Changes to an antibody Fv against a YdhG-like protein

Target, a YdhG-like domain-containing protein from Alphaproteobacteria: MPAAFKDAAVQAVFDQYEADVRDKLLSLRDLIFDQAALIPSVGPLSESLKWGQPAYHPVANRIGTTVRLDAIPGSGGAVALYVPCSTTLISDILTRYPDVFDSQGKRALVFAPDTPIPESELRHGIAMALTYHRRNVL

Starting Fv: VH: EVQLVESGGGLVQPGGSLRLSCAASGYTFGYYIIHWVRQAPGKGLEWVGYNTPSKNYANYNEKFKGRFTISSDKSKNTAYLQMNSLRAEDTAVYYCSRTELGGILQYWGQGTLVTVSS VL: DIQMTQSPSSLSASVGDRVTITCRASQAIDVAVAWYQQKPGKAPKLLIYSASNLYTGVPSRFSGSGSGTDFTLTISSLQPEDFATYYCQEDYDDPLTFGQGTKVEIK

The site centred on a target loop carrying Trp51, which lay among heavy-chain Ile33, His35 and Tyr50 and light-chain Asp94 and Leu96. Around it the target presented charged residues, including Lys50, Asp70 and Arg107. All structures and binding effects described here were predicted by computation, and none was measured.

Residues without a heavy-chain or light-chain label belong to the target, and numbering is sequential along each chain. Each trial was compared with the parent sequence, the best design up to that point.

1. Heavy-chain K55N/light-chain S50L replaced a lysine that hydrogen-bonded to Tyr17, touched Gly52 and paired with Asp70, and a serine resting against Ser86. Predicted affinity went down. No reliable pose emerged; losing the lysine's polar contacts was a plausible cause, but the changes were not separated.

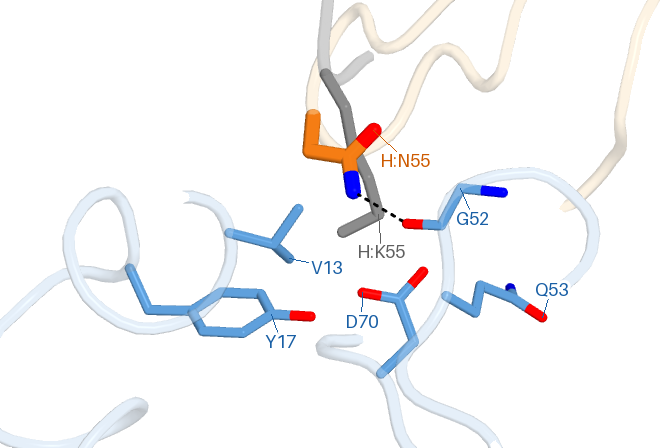
Heavy-chain K55N near Tyr17, Gly52 and Asp70, with the old side chain gray, the new one orange and target residues blue. Only one of the repeated predictions is pictured each time, with dashes for its possible hydrogen bonds; the text goes by what most predictions agree on, which may be fewer bonds.

2. Heavy-chain L101V/light-chain S50V altered a leucine lying against Gln53, Tyr82 and Arg107, and the serine beside Ser86. The pair had essentially no effect on predicted binding. The valines still reached Arg107 and Ser86, respectively, while heavy-chain Thr52 lost its hydrogen bond to the Trp51 backbone. The leucine's wider contacts appeared dispensable.

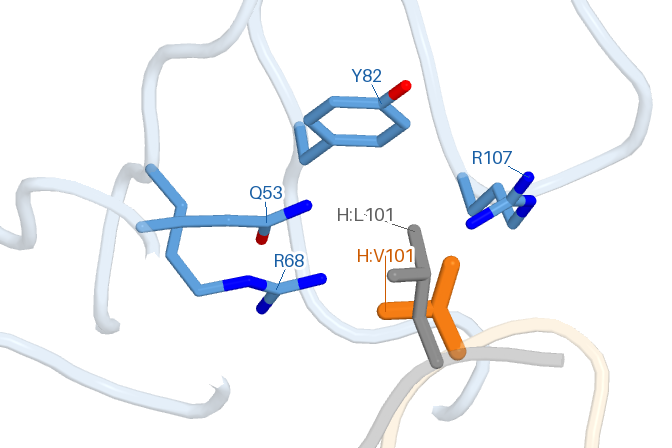
Heavy-chain L101V near Gln53, Tyr82 and Arg107.

3. Heavy-chain Y50S removed a tyrosine that pressed against Trp51 and hydrogen-bonded to its backbone. Against the parent sequence, modelled binding was far weaker, and the complex could not be placed with confidence. Serine kept a hydroxyl but probably lacked the reach and aromatic surface to hold the tryptophan.

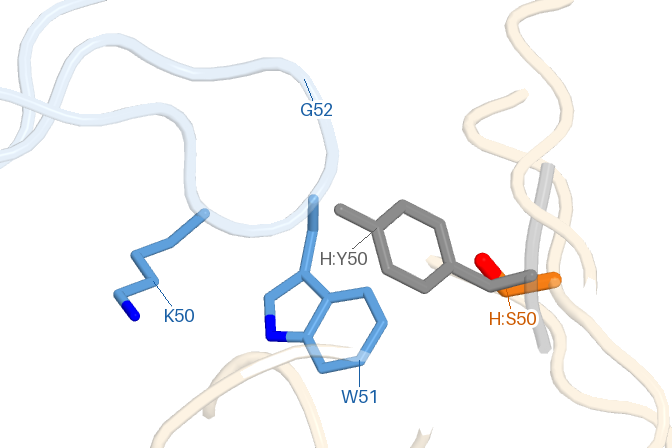
Heavy-chain Y50S near Lys50, Trp51 and Gly52.

4. Heavy-chain E100D/light-chain D94H shortened a glutamate salt-bridged to Arg107 and replaced an aspartate touching Trp51. Computed affinity fell sharply. Without a dependable structure the cause stayed open, though a bulkier histidine beside Trp51 or a shorter acid in CDR-H3 could have disturbed the fit.

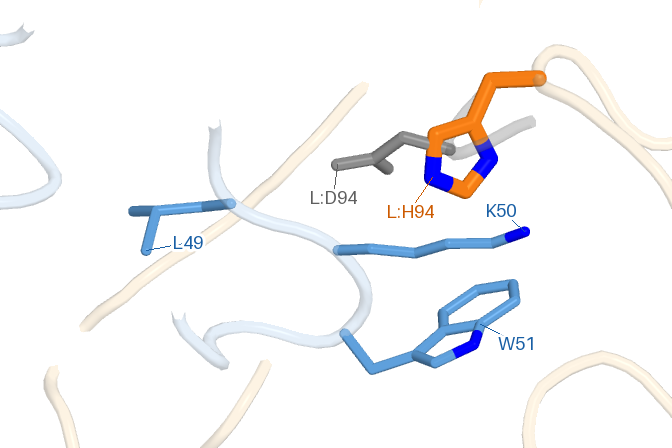
Light-chain D94H near Leu49, Lys50 and Trp51.

5. Heavy-chain E100Y/G103W and light-chain V31Q replaced the same glutamate, a glycine grazing Trp51 and a valine against Ser86. Together they greatly weakened predicted binding and left the pose uncertain. Two large aromatics may have crowded CDR-H3, but no single change could be blamed.

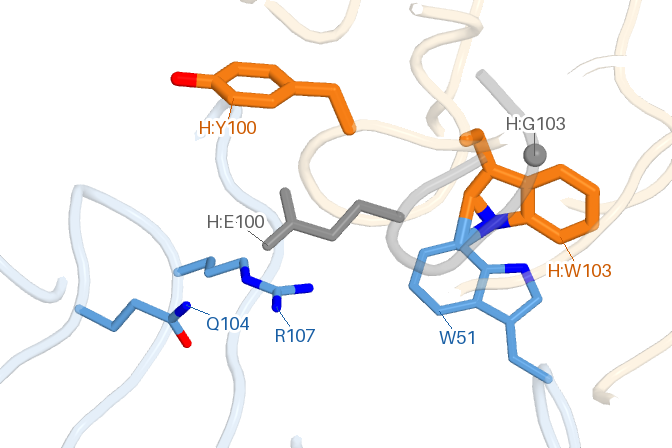
Heavy-chain E100Y/G103W near Trp51, Gln104 and Arg107.

6. Light-chain A28D/V31K changed an alanine that scarcely reached Arg62 and the valine against Ser86. Modelled binding was stronger, and this design became the parent sequence. The aspartate lay against Arg62 and formed a salt bridge, whereas the lysine only brushed Ser86. Heavy-chain Glu100 traded its Arg107 salt bridge for a backbone hydrogen bond. The new charge pair plausibly contributed, although neither change was tested alone.

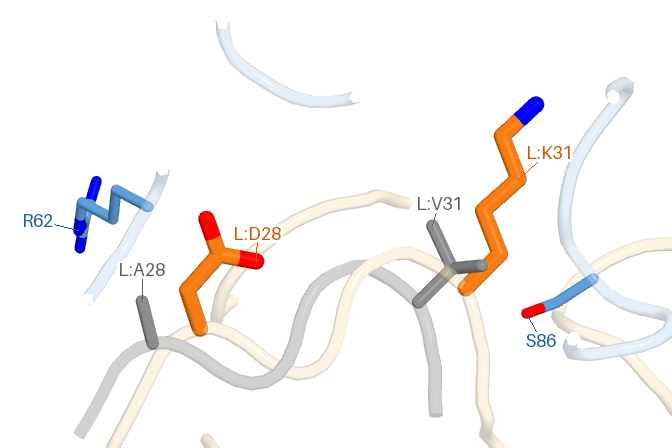
Light-chain A28D/V31K near Arg62 and Ser86.

7. Heavy-chain G102D gave a side chain to a position that hardly touched Trp51. Predicted affinity went up, and the change was carried forward. The aspartate formed salt bridges with Arg68 and Arg107 and a hydrogen bond to the Cys85 backbone, while light-chain Asp94 let go of Lys50 and Trp51. An acid probably suited this basic patch, though replacing a flexible glycine may also have mattered.

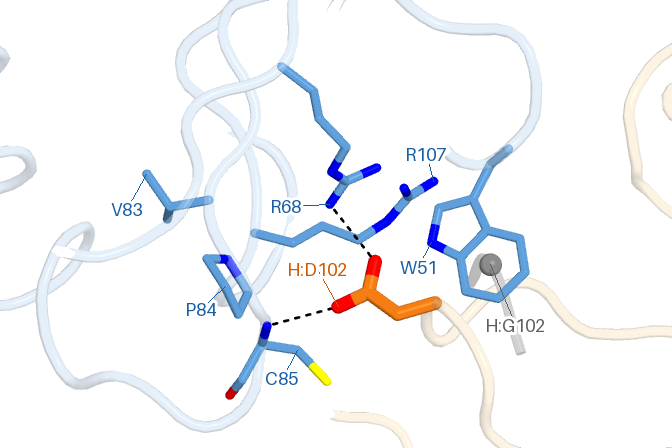
Heavy-chain G102D near Arg68, Cys85 and Arg107.

8. Heavy-chain Y31M and light-chain D28E/L96V altered a tyrosine over Pro73 and Gly74, the aspartate at Arg62 and a leucine against Trp51. The combination weakened computed binding. The glutamate kept the salt bridge and the valine still met Trp51, but the methionine only grazed Pro73. Lost ring packing was one possible cause, and a smaller side chain beside Trp51 another.

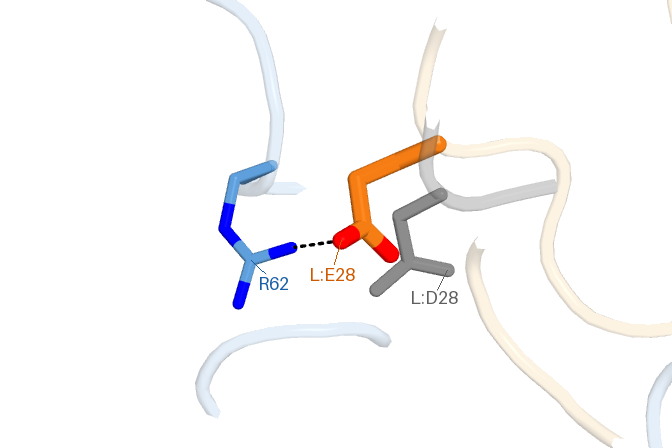
Light-chain D28E beside Arg62.

9. Heavy-chain L101P and light-chain Y92I/P95T replaced a leucine now just brushing Cys85, a tyrosine whose backbone hydrogen-bonded to Lys50, and a proline without lasting target contact. Predicted binding was stronger, and all three entered the parent sequence. The new proline sat against Trp51 and made a backbone hydrogen bond to Arg68, which lost its bridge to heavy-chain Asp102. Neither new light-chain residue held the target, but light-chain Asp93 regained a salt bridge with Lys50. Reshaping of either loop could have helped.

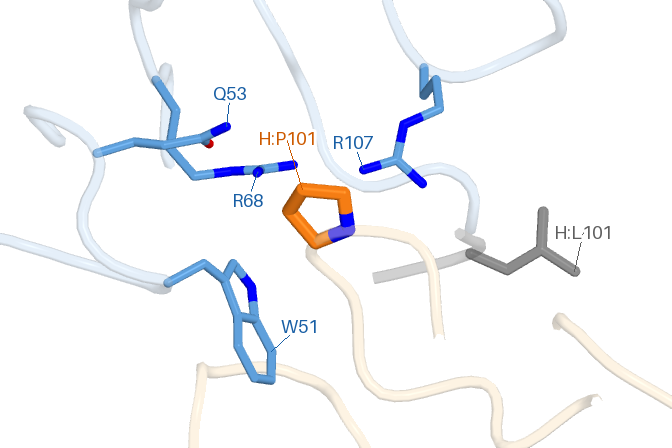
Heavy-chain L101P near Trp51, Arg68 and Arg107, with the old binder laid onto the new pose.

10. Heavy-chain T52V/S54R/T99D changed the threonine bonded to the Trp51 backbone and two residues lacking steady contacts. Computed affinity stayed about level. The valine lost the hydrogen bond, the arginine paired with Asp70 and touched Pro73, and the aspartate found no target partner. Gains and losses may have cancelled.

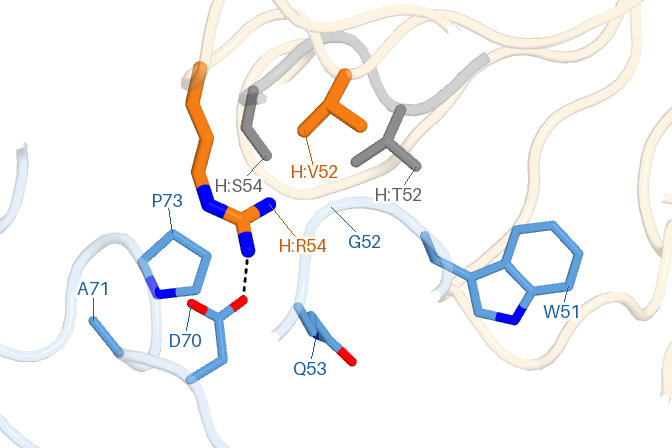
Heavy-chain T52V/S54R near Trp51, Asp70 and Pro73.

11. Heavy-chain T52I replaced that hydrogen-bonding threonine alone. It greatly weakened predicted binding. The isoleucine leaned on Trp51 without bonding to it, and heavy-chain Lys55 lost its hydrogen bond to Tyr17. Since valine also lacked the hydroxyl and had been tolerated in combination, extra bulk was a likely part of the problem.

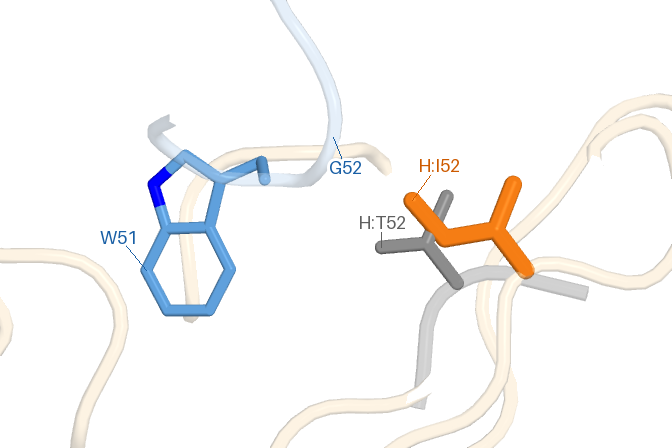
Heavy-chain T52I near Trp51 and Gly52.

12. Heavy-chain P101D removed the proline that contacted Trp51 and Arg68. Compared with the parent sequence, modelled binding was equivalent. The aspartate formed a salt bridge with Arg107, and heavy-chain Asp102 recovered its bridge to Arg68, so charge pairing apparently compensated for the proline's contacts.

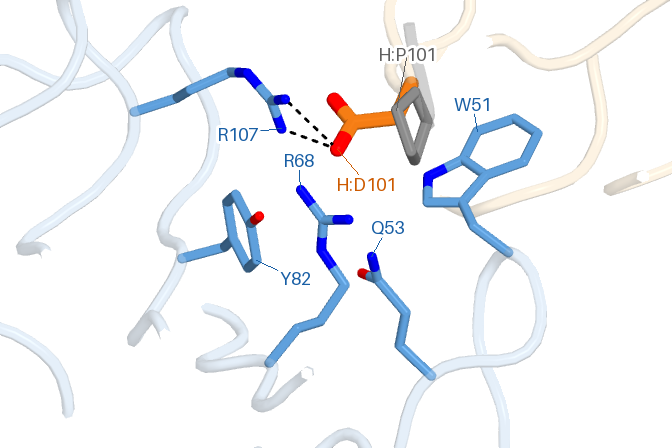
Heavy-chain P101D near Trp51, Arg68 and Arg107.

13. Heavy-chain S54R/light-chain N53T changed a serine with no regular partner and an asparagine hydrogen-bonded to Lys106. Predicted affinity was roughly flat. The arginine again reached Asp70 and Pro73, while the threonine nearly lost Lys106. Either the effects offset each other or neither contact mattered much.

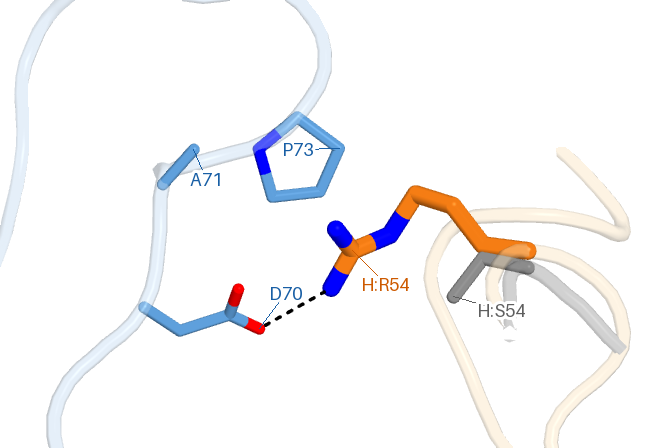
Heavy-chain S54R near Asp70, Ala71 and Pro73.

14. Light-chain N53Q lengthened the amide bonded to Lys106. It had no appreciable effect on computed binding. Glutamine made the same hydrogen bond, probably because two flexible side chains could absorb an extra methylene.

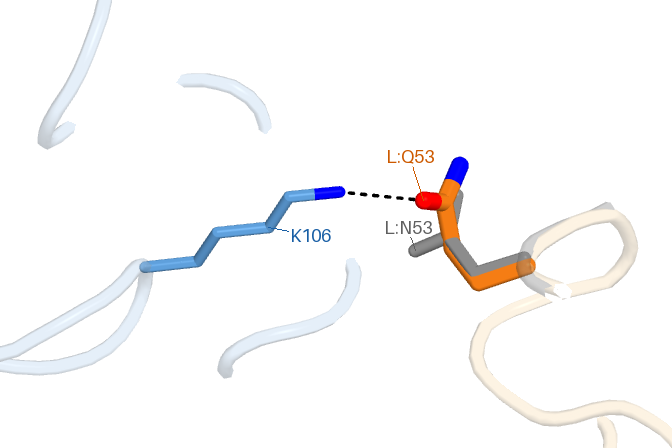
Light-chain N53Q beside Lys106.

15. Heavy-chain Y57S/light-chain A32I replaced a tyrosine covering Leu49 and Gly52 and an alanine in faint contact with Ser86. Predicted binding was far weaker than for the parent sequence. The serine only skimmed Gly52, the isoleucine made no stable contact, and the pose shifted, costing the light chain its packing against Arg62, His133 and Ser86. Either the missing ring or the added bulk could have driven the shift.

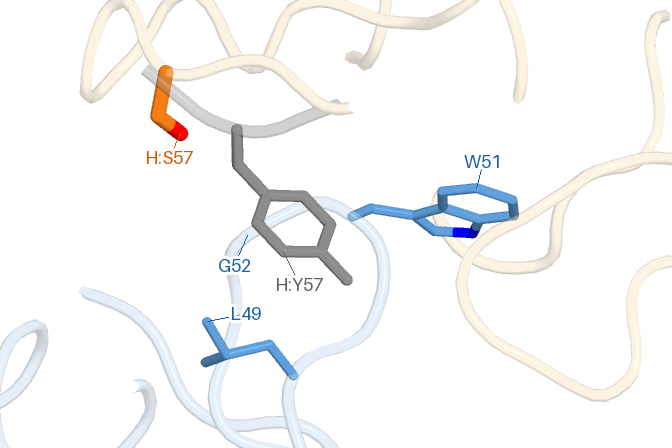
Heavy-chain Y57S near Leu49, Trp51 and Gly52.

16. Heavy-chain D102S removed the acid paired with Arg107. Modelled affinity held about steady. The serine merely grazed Trp51, and heavy-chain Pro101 lost its bond to Arg68, so the contacts did not explain the result. Perhaps the charge mattered less after trial 9, or part of the benefit in trial 7 had come from leaving glycine behind.

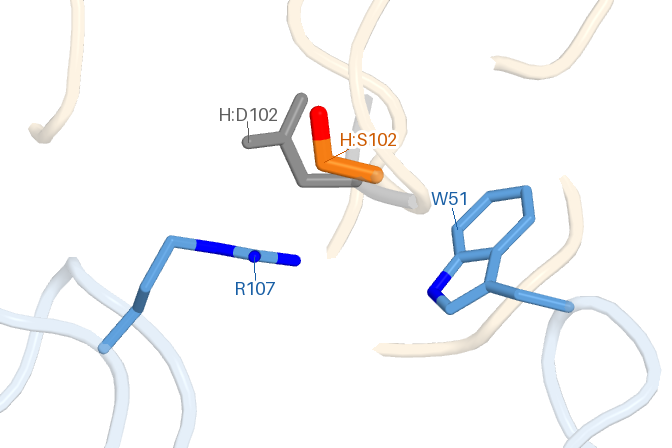
Heavy-chain D102S near Trp51 and Arg107.

17. Heavy-chain T52V/Y57L and light-chain S50Q changed the threonine bonded to Trp51, the tyrosine over Leu49 and Gly52, and the serine against Ser86. They left predicted binding about the same. The valine and leucine made only glancing contacts, but the glutamine touched Cys85 and hydrogen-bonded to Ser86. That gain may have balanced the losses, or leucine may have preserved enough of the tyrosine's bulk.

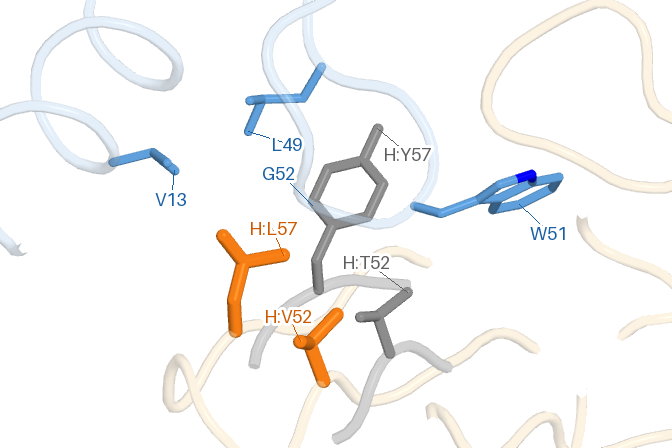
Heavy-chain T52V/Y57L near Val13, Leu49, Trp51 and Gly52.

The best design was the one from trial 9, predicted to bind far better than the start. It carried heavy-chain L101P/G102D and light-chain A28D/V31K/Y92I/P95T.

Final Fv: VH: EVQLVESGGGLVQPGGSLRLSCAASGYTFGYYIIHWVRQAPGKGLEWVGYNTPSKNYANYNEKFKGRFTISSDKSKNTAYLQMNSLRAEDTAVYYCSRTEPDGILQYWGQGTLVTVSS VL: DIQMTQSPSSLSASVGDRVTITCRASQDIDKAVAWYQQKPGKAPKLLIYSASNLYTGVPSRFSGSGSGTDFTLTISSLQPEDFATYYCQEDIDDTLTFGQGTKVEIK

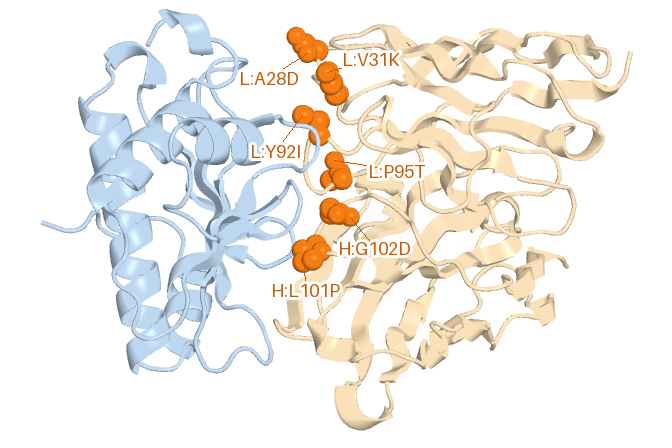
The final complex, with the target pale blue, the binder pale orange and side chains that differ from the start as orange spheres.

The predictions favored a binder that enclosed Trp51 and hydrogen-bonded to its backbone. Tyrosine at heavy-chain 50 and a compact residue at heavy-chain 52, preferably threonine, had the clearest support. Heavy-chain Ile33 and His35 also lined this site but were never varied. Combined changes suggested, less firmly, keeping heavy-chain Tyr31, Lys55 and Glu100, a sizeable side chain at heavy-chain 57, and light-chain Asp94 and Leu96.

Around that core, the predictions favored acids facing the target's basic residues: light-chain Asp28 at Arg62, light-chain Asp93 at Lys50 and heavy-chain Asp102 at Arg107, although serine served about equally at the last position in the final loop. Heavy-chain 101 accepted proline or aspartate, and light-chain 53 either amide. An added salt bridge did not guarantee a gain, as the arginine at heavy-chain 54 showed. The predictions argued most strongly against shrinking heavy-chain Tyr50 to serine or putting isoleucine at heavy-chain 52, and, with less certainty about the cause, against serine at heavy-chain 57 or large aromatics at heavy-chain 100 and 103.